The target was a YdhG-like domain-containing protein from Alloscardovia, or possibly one domain of it.

Target sequence: MDFLPDDFAEYLEGSRVPDTTRELLREVLSWMCATHPELETRIAWNQPMFTHHGTFIAGFSASSKHLSFAPEVPVLEQLRSAFSERGYKCLKKTVNLPLSLSLPFDLLDEAVAAQMELKKDVTSFWLPSAK

Starting antibody Fv, with heavy chain (HC) and light chain (LC) each numbered sequentially: VH: QVQLTESGPGLVAPSQSLSITCTVSGFSLTRAFIHWVRQPPGKGLEWLVVITLLGHTQYNSALKSRLSISKDNSKSQVFLKMNSLQTDDTAMYYCARLLGDNYWGQGTTLTVSS VL: DIELTQSPATLSVTPGDSVSLSCRASQSVLIRLHWYQQKSHESPRLLIKYASTLESGIPSRFSGSGSGTDFTLSINSVETEDFGMYFCQQNRGLRFTFGGGTKLEIK

Here is the predicted structure of the unmutated complex.
Amino acid sequence: MDFLPDDFAEYLEGSRVPDTTRELLREVLSWMCATHPELETRIAWNQPMFTHHGTFIAGFSASSKHLSFAPEVPVLEQLRSAFSERGYKCLKKTVNLPLSLSLPFDLLDEAVAAQMELKKDVTSFWLPSAK
Amino acid sequence: QVQLTESGPGLVAPSQSLSITCTVSGFSLTRAFIHWVRQPPGKGLEWLVVITLLGHTQYNSALKSRLSISKDNSKSQVFLKMNSLQTDDTAMYYCARLLGDNYWGQGTTLTVSS
Amino acid sequence: DIELTQSPATLSVTPGDSVSLSCRASQSVLIRLHWYQQKSHESPRLLIKYASTLESGIPSRFSGSGSGTDFTLSINSVETEDFGMYFCQQNRGLRFTFGGGTKLEIK
């Protein structure tokens, strides 16, 4: 059974996804769709995104050597040490998911849960800026 | 139709190794996560291991030192190996497709006895 | 690993009774808690997925509730075919665990 919505399946077959990381992207998107049925999906800013009631929860993109996973900055800061301790490279807004490591499914679940809690009353797509 | 079928040796002596095969049909192993679960007679279900689309694995931590899982996508087969069998490894062994789905094999019985 | 504790271990009832089965997790599993029924000599059968979503083909007398660490499976007006074992299962992340089970038996 294919768990992917049509636009994700089309995106995965497209030339914007490198051949080297296509199957890794398929694995994480399939897992996300299957395990988080409460999330809606869309392609936005040329990447697969997961939303809840119109607000952004998480996004993925692919380069030739790794995927990039994006929650939002407060959640990434909360989980930065957990990702880093397991060998994932953390940037300011994303985490690199390389071909050489298994996907960190447990940390992805934590990031989604943290995003949903943080944004439960948020109506804008992005988390409002802190002052 | 999605089907999973387990096959194994049935009876094995203690200290020996087990190899059980799960043969699948109706889907590709490149598009499914496969789990192994066992159930001792009269007891509950115990999760053993998962193998992902790309062949990555996660093991029950208590059994990790004795378990290994692999697959052959072209043959539609998943292989479970367990070393150093003991009598309390006697159980029904199931393979299952459980990510977003609920498909179980019929199970295969392993008896570990001298 | 996340432990799941089911209670009671055994529940003796008469057909027509309504019952509730409990599953408690050692740490939050969000809504990633599922309920299975298993009858003698059969593979487990999924009843409830994601805490409260009824699986296709399962009678509406089954329902699930809860989130986080405390979950309940309810059976409204137990029928004779409902006797058997009930297991909860969590899949937060990729590592599964099962509860120890509740036996539903005829009084």

Every structure, gain, loss and tie described here was estimated by computation, not measured.

The first variant combined HC Asp101Glu with LC Leu94Gly and came out far behind the starting design in the prediction. LC Leu94 had packed against the target's Phe105, which glycine only grazed. HC Asp101 had rested on target Phe3, whereas glutamate just brushed Met1. HC Phe33 also lost target Phe105, and HC Leu99 lost target Ala34, suggesting looser hydrophobic packing overall.

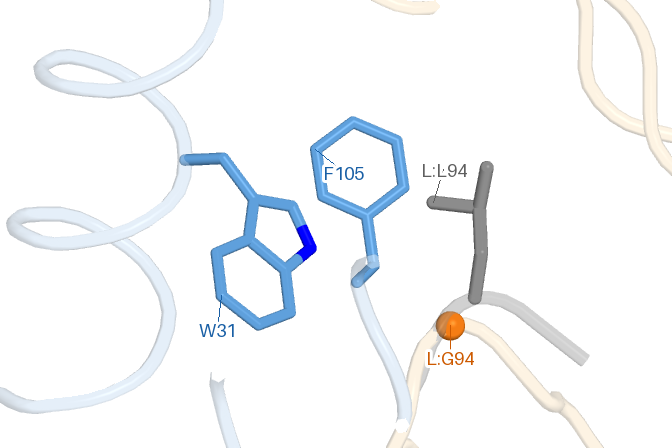
LC Leu94Gly near target Trp31 and Phe105, with the old side chain gray, the new one orange and target residues blue. In every panel, a dashed line is a polar contact in that particular model; a bond that most other predictions lack is treated as absent in the text.

HC Arg31Lys, Leu54Phe and Gly100Asp together were predicted to bind much worse. HC Arg31 had lain against target Arg26, and HC Leu54 against target Glu23, Leu24 and Glu27. The model could not place this variant reliably, so no single mutation could be blamed.

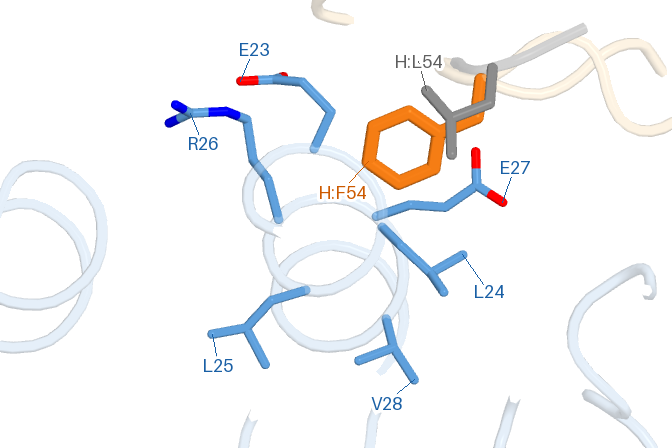
HC Leu54Phe, overlaid on the earlier design's pose, beside target Glu23, Leu24 and Glu27.

With LC Leu94Gly alone, the model made binding far less likely. Glycine formed a backbone hydrogen bond to target Asp109, and HC His56 gained a hydrogen bond to target Glu27. However, both LC position 94 and HC Phe33 stopped packing on target Phe105. In this background, polar contacts apparently could not compensate for uncovering that aromatic ring.

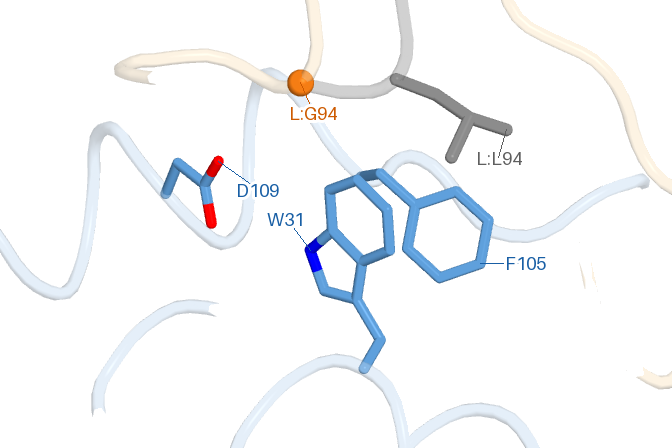
LC Leu94Gly with target Trp31, Phe105 and Asp109.

Pairing HC Leu53Met with LC Leu94Gly came out ahead in the prediction, and both were carried into the running best. Methionine kept leucine's packing and backbone hydrogen bond with target Glu27, while glycine made no lasting contact and HC Phe33 retained target Phe105. Only the methionine separated this variant from the previous one. Its flexible chain may have let the interface settle better, although its own contacts did not explain the difference.

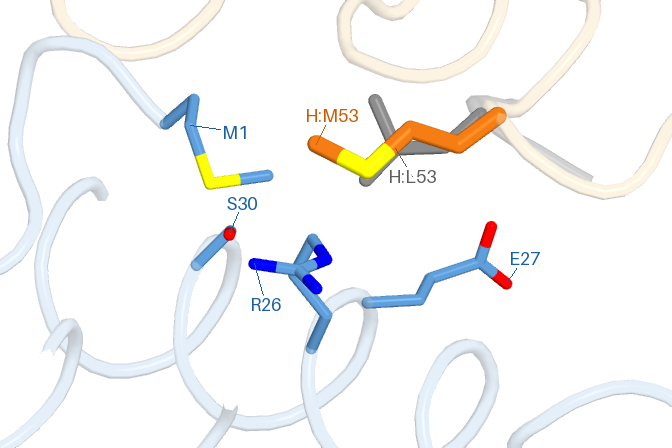
HC Leu53Met among target Met1, Arg26, Glu27 and Ser30.

HC Met53Lys was predicted to bind far worse than the running best. Methionine had lain against target Glu27, but lysine yielded no dependable pose. Despite the neighboring acid, this position seemed to prefer an uncharged side chain.

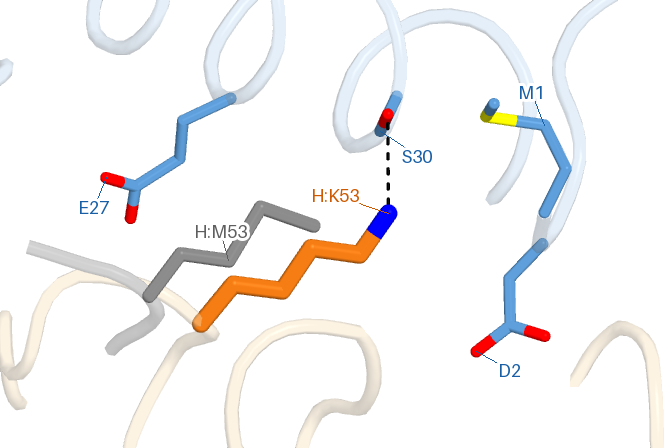
HC Met53Lys near target Met1, Asp2, Glu27 and Ser30.

HC Arg31Tyr also fell far behind in the prediction. In the running best, arginine formed a salt bridge with target Glu23 and packed on Arg26 despite their like charges. Tyrosine packed on target Met1 and Arg26 but could not supply the bridge, which probably mattered more than relieving the repulsion.

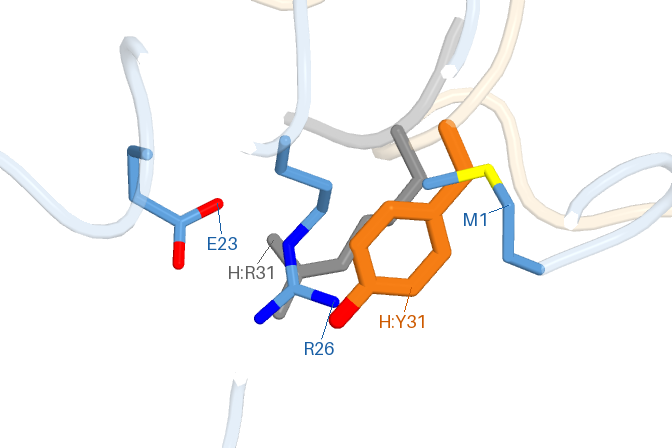
HC Arg31Tyr beside target Met1, Glu23 and Arg26.

By the model, HC Phe33Asp was much less likely to bind. Phenylalanine had packed against target Glu27, Trp31 and Phe105. With aspartate, the antibody adopted another pose that left the new carboxylate near target Glu110, a like charge. The ring appeared to anchor the original arrangement.

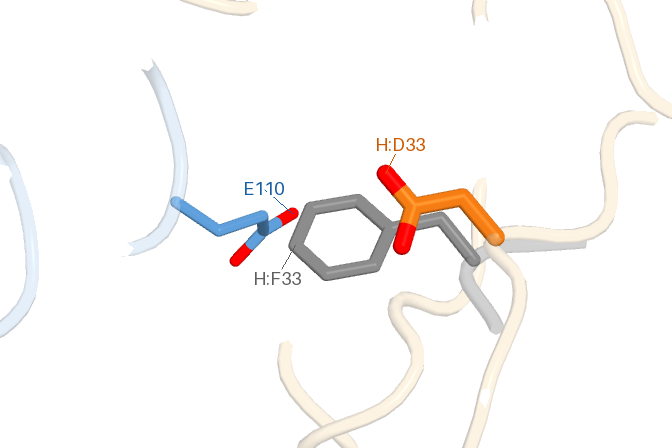
HC Phe33Asp and target Glu110, with the old binder overlaid on the new pose.

A variant carrying HC His56Arg, Thr57Ser and Asp101Glu was predicted to bind better, and all three mutations joined the running best. Histidine had packed on target Ser102, whereas the longer arginine hydrogen-bonded to the backbone of target Leu99 and Leu101. HC position 57 made no persistent contact either way, and HC position 101 still only skimmed target Phe3. Arginine was the likeliest contributor, since loop carbonyls suit its hydrogen-bond donors, but it was not tested alone.

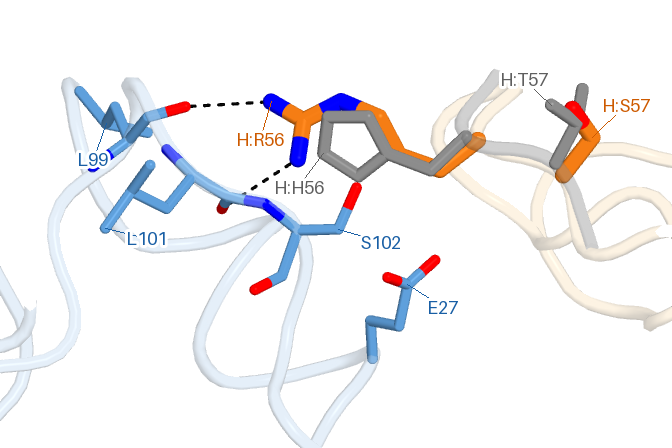
HC His56Arg and Thr57Ser with target Glu27, Leu99, Leu101 and Ser102.

LC Tyr50Trp came out about level in the prediction and was not kept. Tyrosine had hydrogen-bonded to the backbone of target Ala34 and packed on Thr35 and Pro37. Tryptophan lost the bond but packed on all three, perhaps offsetting the packing lost at HC Leu99, LC Leu30 and LC Arg32.

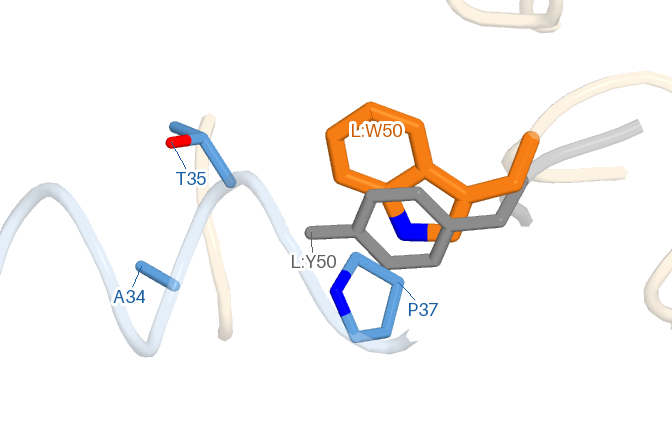
LC Tyr50Trp against target Ala34, Thr35 and Pro37.

Combining HC Leu54Tyr with LC Arg92His made predicted binding much worse. Leucine had fitted against target Glu23, Leu24 and Glu27, and arginine had formed a salt bridge with target Glu110. No trustworthy pose emerged. Crowding by the ring or loss of the charge could each have contributed.

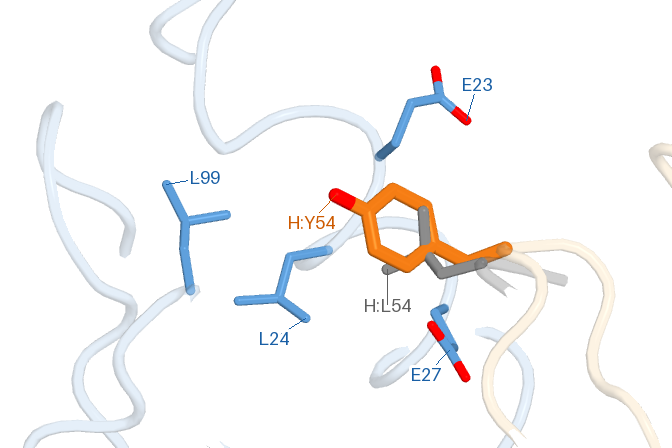
HC Leu54Tyr near target Glu23, Leu24, Glu27 and Leu99.

HC Met53Ile, HC Gly100Phe and LC Phe96Tyr together came out far behind in the prediction. The pose shifted: isoleucine left methionine's place on target Arg26 and Glu27 and merely grazed another patch around Leu79 and Arg86. The new HC Phe100 packed on target Asp106, whereas glycine had skimmed Phe3 and Ala34. LC position 96 stayed out of steady contact. Branching or added bulk may have disturbed the fit.

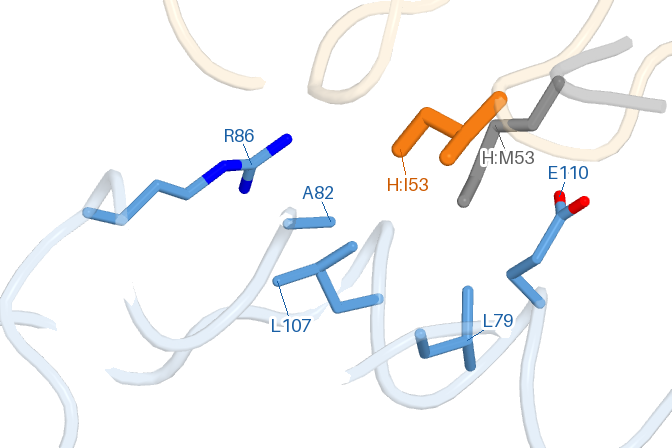
HC Met53Ile with target Leu79, Ala82, Arg86, Leu107 and Glu110, the old binder overlaid on the new pose.

The model rated HC Arg31Val far less likely to bind. The short, neutral valine packed only on target Met1, giving up both the Glu23 salt bridge and the Arg26 packing. A hydrogen bond gained between LC Arg32 and target Thr35 apparently did not compensate.

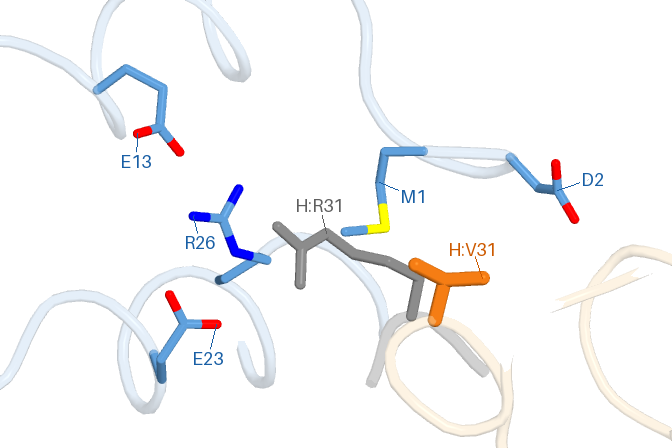
HC Arg31Val near target Met1, Glu23 and Arg26.

With HC Phe33Lys, HC Leu99Met and LC Arg92Asn, the antibody was predicted to bind far worse. In an altered pose, lysine paired with target Glu110, the former partner of LC Arg92, while asparagine made no regular contact. Methionine just brushed target Asp106. Both HC Phe33 and HC Leu99 had covered target Trp31, and a salt bridge seemed a poor substitute, though the three effects could not be separated.

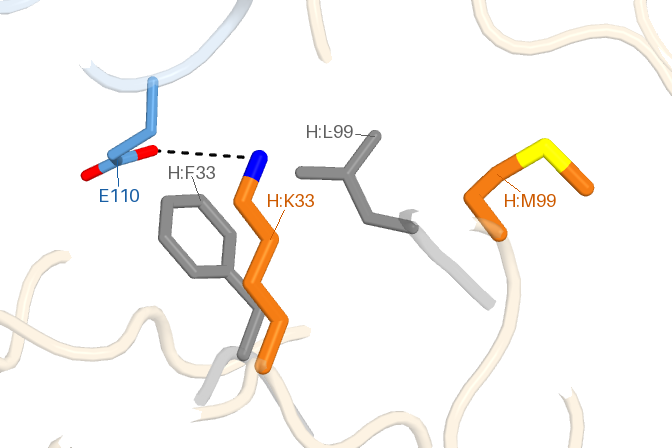
HC Phe33Lys and Leu99Met with target Glu110, the old binder overlaid on the new pose.

LC Tyr50Val left predicted binding essentially unchanged, and tyrosine stayed. Valine retained only the packing on target Pro37. LC Ile31 picked up target Glu38, while HC Leu99 and LC Arg32 each lost some packing. As with tryptophan, the hydrogen bond to target Ala34 appeared dispensable.

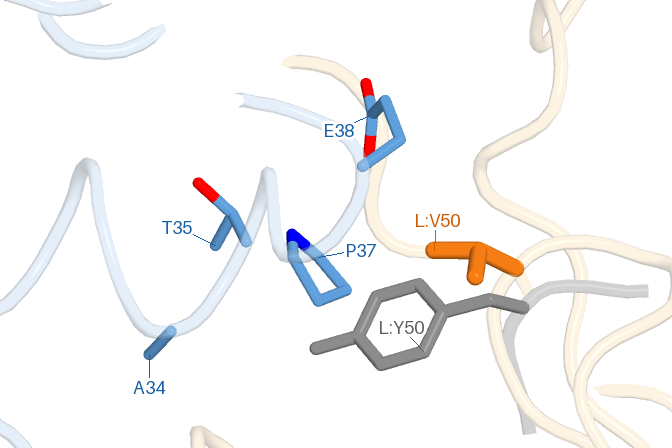
LC Tyr50Val beside target Ala34, Thr35, Pro37 and Glu38.

HC Arg31Tyr, tried on the current running best, again finished far behind in the prediction. Tyrosine once more packed on target Met1 and Arg26 without bridging to Glu23. A new salt bridge between HC Arg97 and target Asp2 did not rescue it.

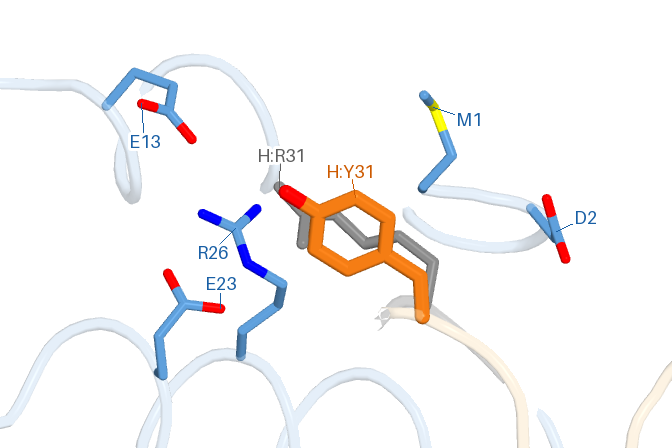
HC Arg31Tyr among target Met1, Asp2, Glu23 and Arg26.

For LC Gly94Arg, the model found binding much less likely. Glycine had lightly touched target Trp31, Phe105 and Asp109, and arginine gave no reliable pose. Because leucine had been accommodated here, a long charged group beside the aromatic patch was a more plausible problem than size alone.

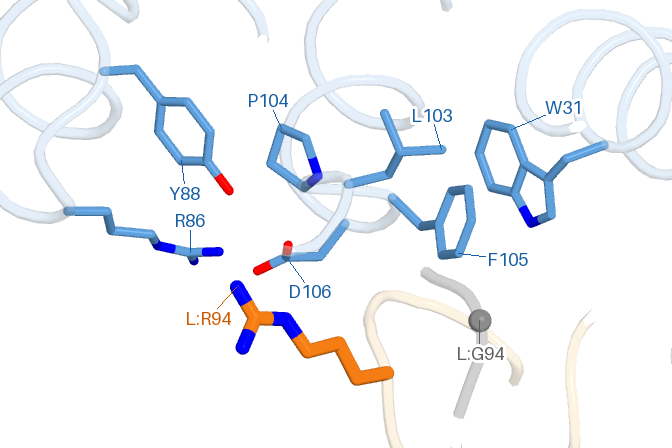
LC Gly94Arg near target Trp31, Phe105 and Asp106.

LC Arg32Lys came out ahead in the prediction and became the running best. Arginine had contacted target Thr35 and His36 and formed a salt bridge with Glu38. Lysine kept the hydrogen bond to the Thr35 backbone but paired with target Asp109 instead. Its compact charged tip may have suited that gap better, even with fewer contacts.

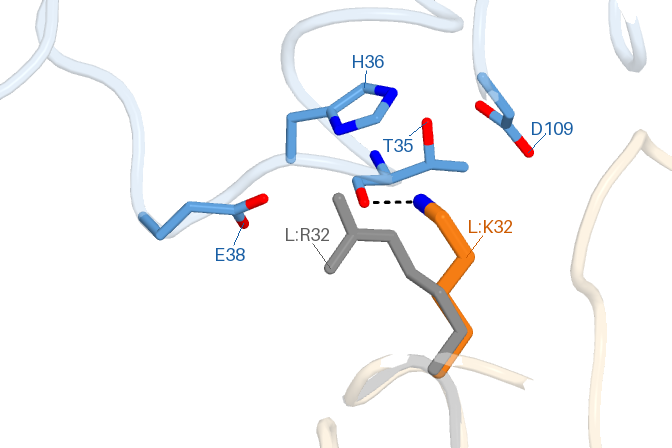
LC Arg32Lys with target Thr35, His36, Glu38 and Asp109.

The overall best design carried HC Leu53Met, His56Arg, Thr57Ser and Asp101Glu, plus LC Arg32Lys and Leu94Gly. It had a confidently modelled interface and was predicted to bind far better than the start.

Final sequence: VH: QVQLTESGPGLVAPSQSLSITCTVSGFSLTRAFIHWVRQPPGKGLEWLVVITMLGRSQYNSALKSRLSISKDNSKSQVFLKMNSLQTDDTAMYYCARLLGENYWGQGTTLTVSS VL: DIELTQSPATLSVTPGDSVSLSCRASQSVLIKLHWYQQKSHESPRLLIKYASTLESGIPSRFSGSGSGTDFTLSINSVETEDFGMYFCQQNRGGRFTFGGGTKLEIK

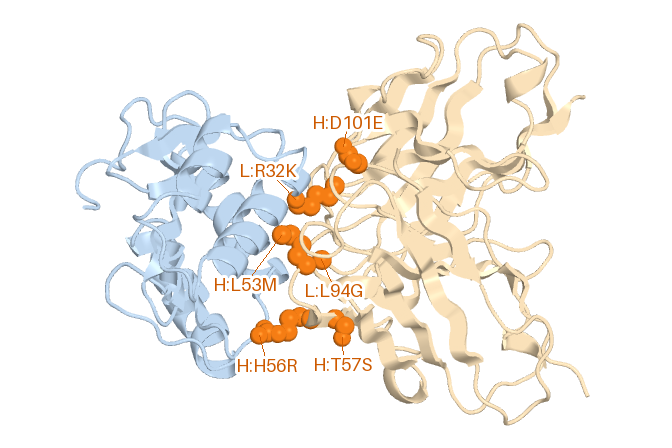
The final complex, with the target pale blue, the binder pale orange and side chains differing from the start as orange spheres.

The predictions favored a hydrophobic center bordered by positive charges. HC Phe33 and HC Leu99 covered the target's Trp31, Phe105 and Ala34. Target Glu27 was held by hydrogen bonds from HC Thr52 and the backbone of HC Met53 and Leu54, with flexible, uncharged methionine preferred at HC position 53. Around them, HC Arg31 paired with target Glu23, LC Lys32 with target Asp109 and LC Arg92 with target Glu110, while HC Arg56 reached the backbone of target Leu99 and Leu101. LC position 50 tolerated large or small nonpolar side chains against target Pro37.

The model disfavored neutral replacements for HC Arg31, charges at HC positions 33 and 53, and arginine at LC position 94, where glycine fared well only alongside HC Met53. Aromatic rings at HC position 54 also warranted caution, although they were tested only with other mutations.